User: The target is large ribosomal subunit protein uL24 from the Patescibacteria group.

Target sequence: MKIKINDTVKILSGKDRGKTGKVLHVIAGKNQREREGKVVVEGLNLKYKHIRPKNEREKGQRIMFPYSLPISRVALLCPKCGQTSRVGYKIAENQNTNLKKKTLKQRICKKCQSAV

Starting binder: DEQEDSTRFWELFFAAAESDDPISEADARELLRLARLSPRRRRYYEAFVRPYIRMREAYHNAKDGEEYERLLRIGKAEQARNVRALRERARAQ

Model: All structures and binding effects discussed here are computed, not measured.

User: In binder helix 4, K76 grazes target R62, while L86 grazes target E42 and G43. Is K76E with L86A expected to increase affinity?

Model: No, a decrease is expected. The mutant has no reliable pose, so its contacts and each substitution's share are unknown. An acid near R62 evidently does not guarantee a gain.

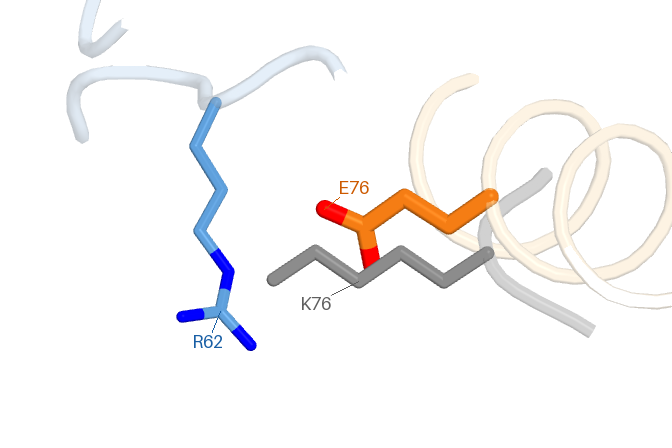
K76E beside target R62, with the old side chain gray, the new one orange and the target blue. Each close-up shows one of several predicted models, with close polar atoms joined by dashes; the text goes by what most predictions agree on, which may be fewer bonds.

User: In helix 3, F48 rests on target L46, M64, F65 and P66, and Y52 on target I51 and I63. Does binding survive F48I with Y52M intact?

Model: No, it is predicted to weaken, again without a trustworthy pose. Removing both rings may leave this hydrophobic surface poorly covered.

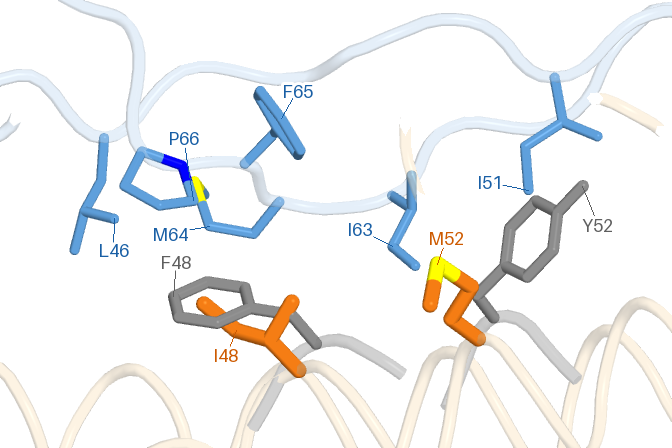
F48I and Y52M with target L46, I51, I63, M64, F65 and P66.

User: E18 in helix 1 brushes target K49, and E69 in helix 4 brushes target K59. Does E18L with E69R weaken or strengthen the grip?

Model: Neither; the predicted grip is essentially unchanged. The new side chains make no lasting target contact, suggesting that both positions are peripheral.

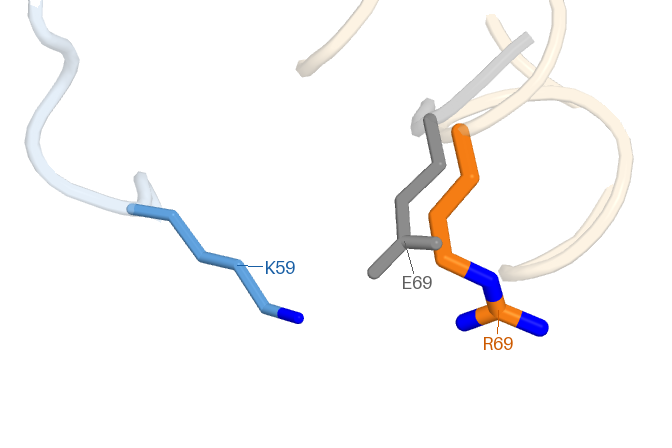
E69R near target K59.

User: Y59 in helix 3 skims target E58 and Q61, and R87 in helix 4 lies against target L46. Does Y59N with R87M render the binder less effective?

Model: No, it is modelled as about equally effective. N59 hydrogen-bonds to the target's R52 backbone, while M87 only skims target G43 and L46. Gains and losses may cancel. The starting design remains the incumbent.

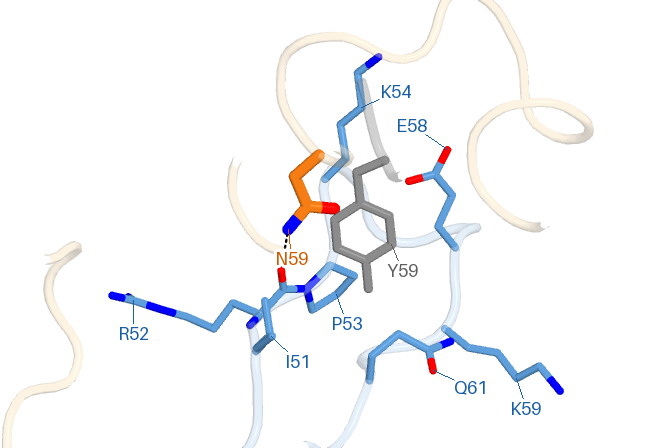
Y59N near target R52, E58 and Q61.

User: K76 makes only glancing contact with target R62. Does the K76R mutant show enhanced affinity over the incumbent?

Model: Yes, predicted affinity is enhanced, and this becomes the incumbent. R76 hydrogen-bonds to target Q61, probably helped by arginine's longer reach and broad donor group. Elsewhere, binder W10 and F14 gain packing, though A17 loses its backbone bond to target K49.

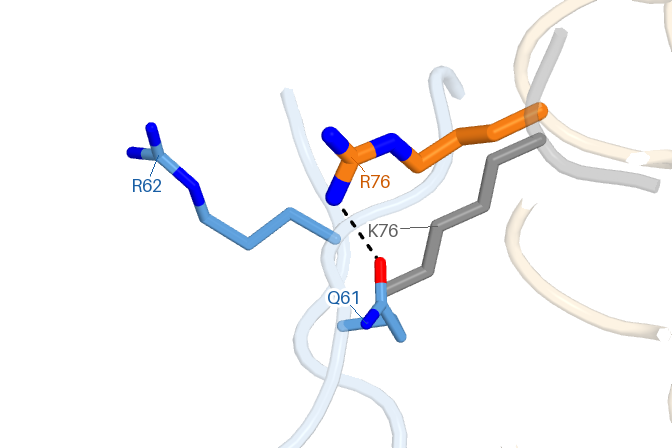
K76R with target Q61 and R62, the old binder overlaid on the new pose.

User: R56 in helix 3 has no stable target contact, and R87 leans on target L46. Classify the effect of R56W with R87Q on binding as increased, decreased or unchanged.

Model: Increased, in the prediction, so both join the incumbent. W56 lies against target I51 and R52, and Q87 meets target G43 and hydrogen-bonds to its backbone. Added ring packing, the new bond and less positive charge facing a basic target could all help; neither substitution can be credited alone.

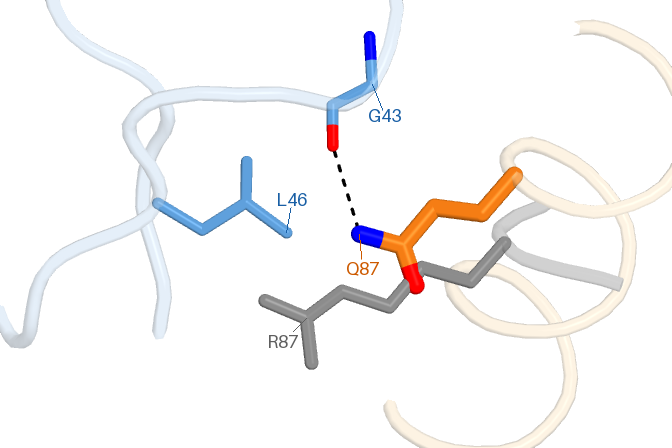
R87Q beside target G43 and L46.

User: E18 brushes target K49, and Q87 bonds to the target's G43 backbone. Is E18K with Q87N expected to increase affinity?

Model: No, a large decrease is expected. K18 sits near the like charge of target K30, and the shorter N87 loses the backbone bond, merely brushing G43 and L46. Repulsion, lost reach or both could be responsible.

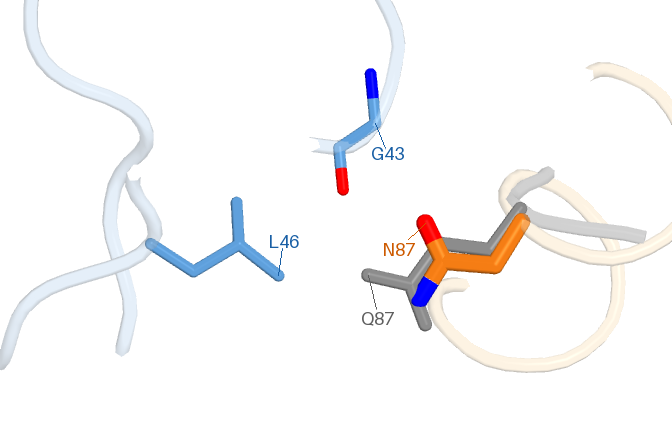
Q87N beside target G43 and L46.

User: F48 covers target L46, M64, F65 and P66. Does binding survive F48H intact?

Model: No, it weakens sharply in the model. H48 still touches F65 and P66 and hydrogen-bonds to the M64 backbone, but leaves L46. A smaller, polar ring seems a poor match for this greasy patch, even with the added bond.

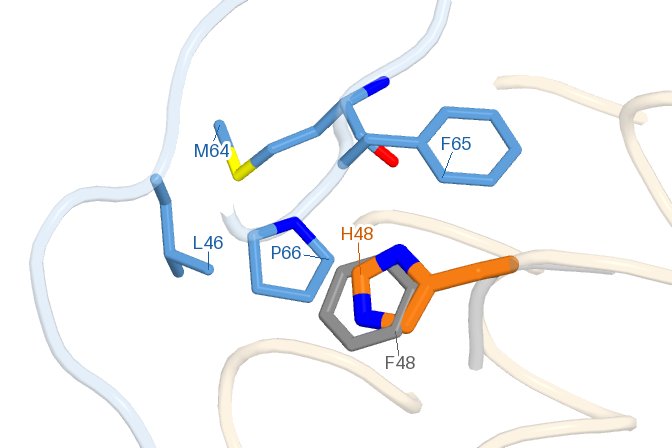
F48H against target L46, M64, F65 and P66.

User: In helix 4, L72 touches target Q61, while Q79 contacts target M64 and bonds to its backbone. Does L72I with Q79H weaken or strengthen the grip?

Model: It is predicted to weaken it. I72 still touches Q61, and H79 keeps the M64 interactions while adding target I63. Binder Y68 loses contact with Q61, but the contacts offer no clear explanation.

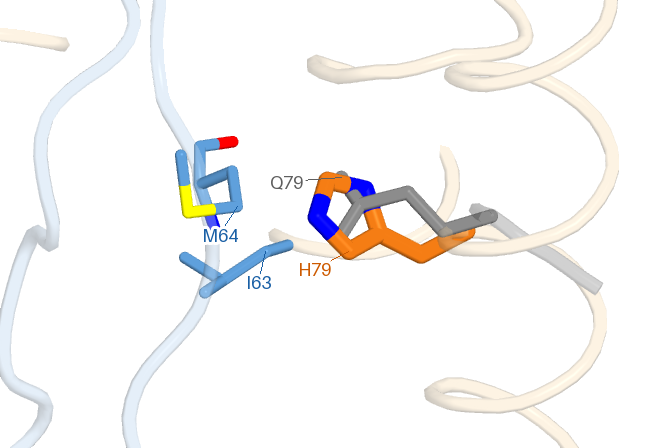
Q79H beside target I63 and M64.

User: A90, near the end of helix 4, sits against target E42. Does A90N render the binder less effective?

Model: Yes, less effective, as modelled. N90 adds a hydrogen bond to the E42 backbone, but binder R40 loses its salt bridge to E42 and Q87 its packing on target G43. The larger side chain may disturb its neighbours.

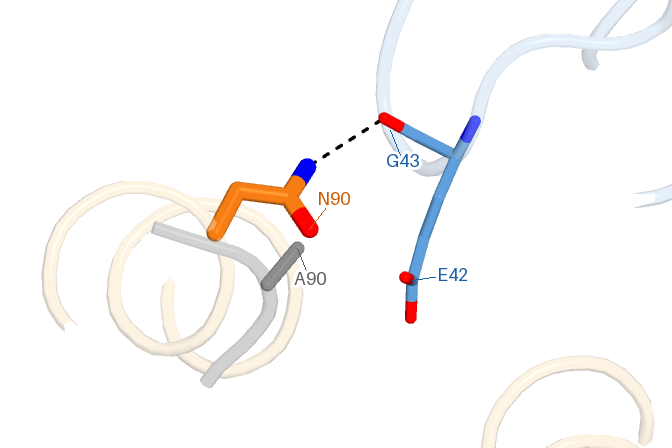
A90N beside target E42 and G43.

User: F13 in helix 1 rests on target F65 and P66. Does the F13M mutant show enhanced affinity over the incumbent?

Model: Yes, the computed affinity is enhanced, and F13M is carried forward. M13 keeps the same partners, while binder A16 gains contact with F65 and F14 loses target Y67. Flexible methionine may let the helix settle more snugly.

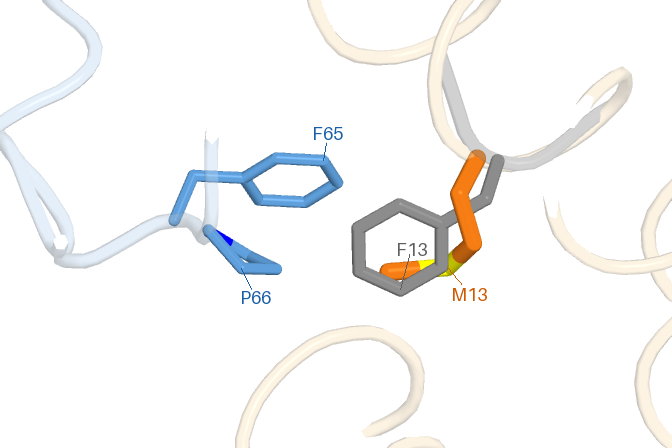
F13M against target F65 and P66.

User: F14 in helix 1 contacts target H25, I27, V40 and S68, and Y52 now lies on target K49 and F65. Classify the effect of F14L with Y52H.

Model: Predicted binding is essentially unchanged. L14 keeps V40 and S68, trading H25 and I27 for target Y67, and H52 retains tyrosine's partners. The shifted packing may compensate for what is lost.

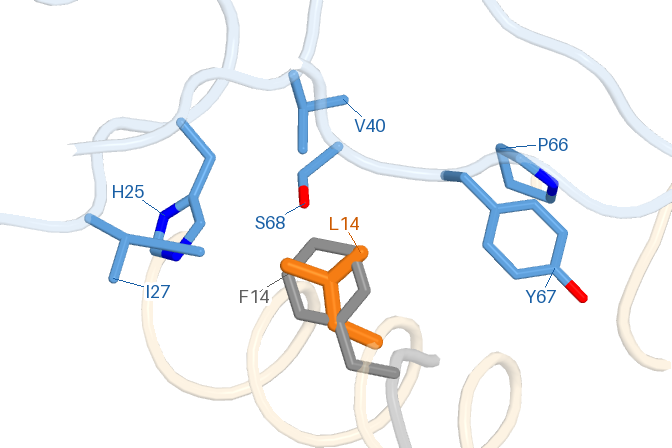
F14L among target H25, I27, V40, Y67 and S68.

User: Is Y52H alone, at that same contact with target K49 and F65, expected to increase affinity?

Model: No, no change is expected. H52 hydrogen-bonds to K49 and stays against F65, so a smaller polar ring appears sufficient here. This suggests that F14L is also roughly neutral.

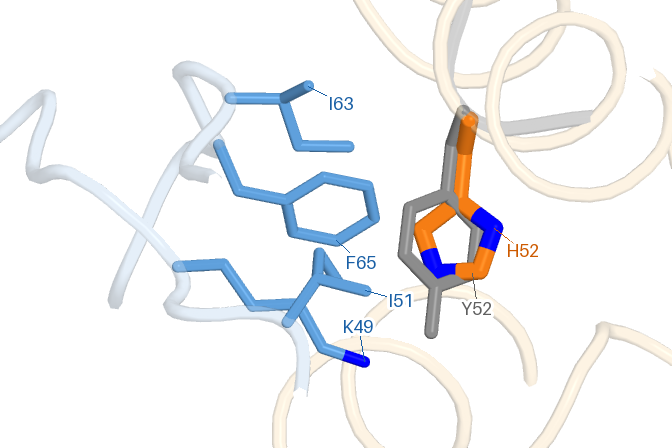
Y52H near target K49 and F65.

User: Does binding survive F48L intact, where phenylalanine spans target L46, M64, F65 and P66?

Model: No, the predicted loss is large. L48 keeps M64 and P66 but misses L46 and F65. Taken with the histidine result, this suggests that the patch needs a side chain both broad and nonpolar.

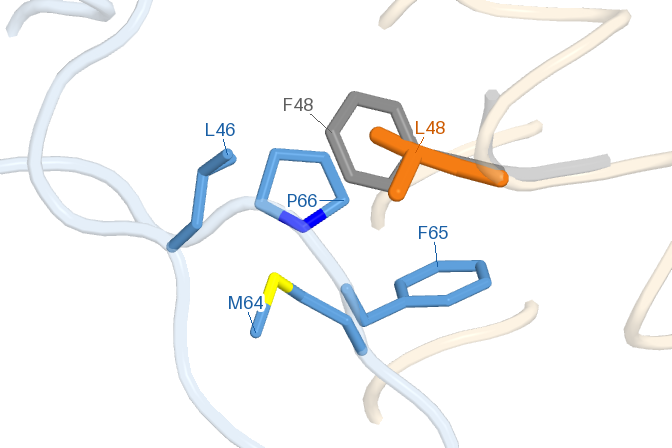
F48L against target L46, M64, F65 and P66.

User: S6 in helix 1 grazes target L24, and Q79 holds the target's M64 backbone. Does S6R with Q79H weaken or strengthen the grip?

Model: Neither, according to the prediction. R6 reaches target I5, and H79 again preserves the M64 bond and adds I63. Keeping that bond may be why histidine is tolerated here.

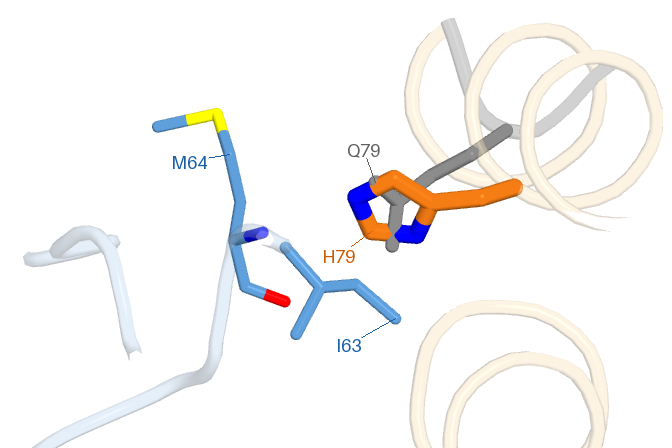
Q79H with target I63 and M64.

User: Does S6R alone, replacing that light touch on target L24, render the binder less effective?

Model: No, it is predicted to be equally effective. R6 contacts target I5 with no apparent benefit. Q79H therefore looks neutral too, which points to L72I in the earlier loss, though that comparison uses a different incumbent.

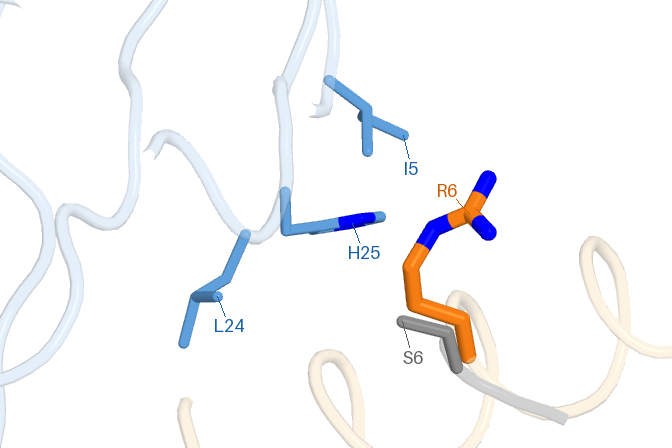
S6R near target I5, L24 and H25.

User: R40 in helix 3 touches target L24 and forms a salt bridge with target E42, close to positively charged target K22. Does the R40H mutant show enhanced affinity over the incumbent?

Model: No, predicted affinity is comparable. H40 keeps only the L24 contact. Relief of repulsion from K22, and binder R43 taking over the E42 salt bridge, may offset the loss.

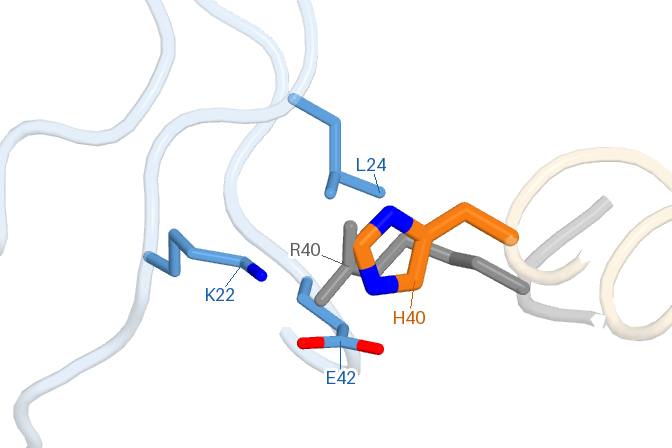
R40H with target K22, L24 and E42.

User: Which design is best overall, and what does this target want?

Model: The incumbent carrying F13M, R56W, K76R and R87Q is predicted to bind far better than the start, with a confidently modelled interface.

Its sequence: DEQEDSTRFWELMFAAAESDDPISEADARELLRLARLSPRRRRYYEAFVRPYIRMWEAYHNAKDGEEYERLLRIGRAEQARNVRALQERARAQ

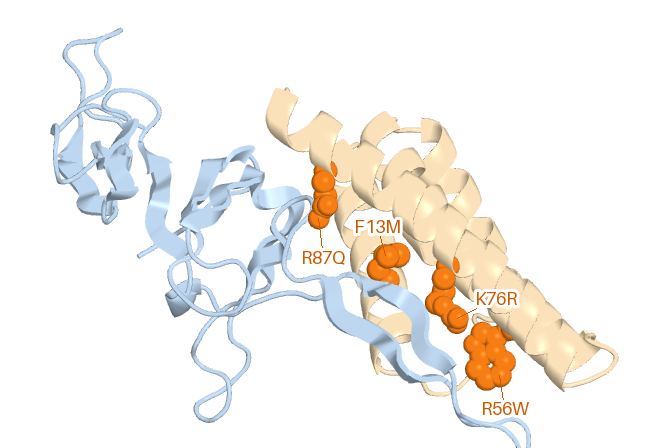
The final complex, with the target pale blue, the binder pale orange and the changed side chains as orange spheres.

The predictions favor a hydrophobic centre, with phenylalanine at binder position 48 covering target L46, M64, F65 and P66, and flexible methionine at 13 alongside. Binder W10, F14 and Y44 extend the packing toward target L24, H25 and V40, although they are less well probed.

Around that centre, they favor long hydrogen-bond donors: arginine at 76 for target Q61, and glutamine at 87 for the target's G43 backbone. The latter is supported only together with tryptophan at 56, over target I51 and R52. Binder Q79 holds the target's M64 backbone, and positions 6, 40 and 52 tolerate the replacements tried.

They disfavor shrinking F48 or making it polar, and replacing the small A90 with asparagine. On evidence from paired substitutions only, also avoid lysine at 18, asparagine at 87, isoleucine at 72, and K76E combined with L86A. An extra hydrogen bond seems not to pay when it costs the surrounding fit.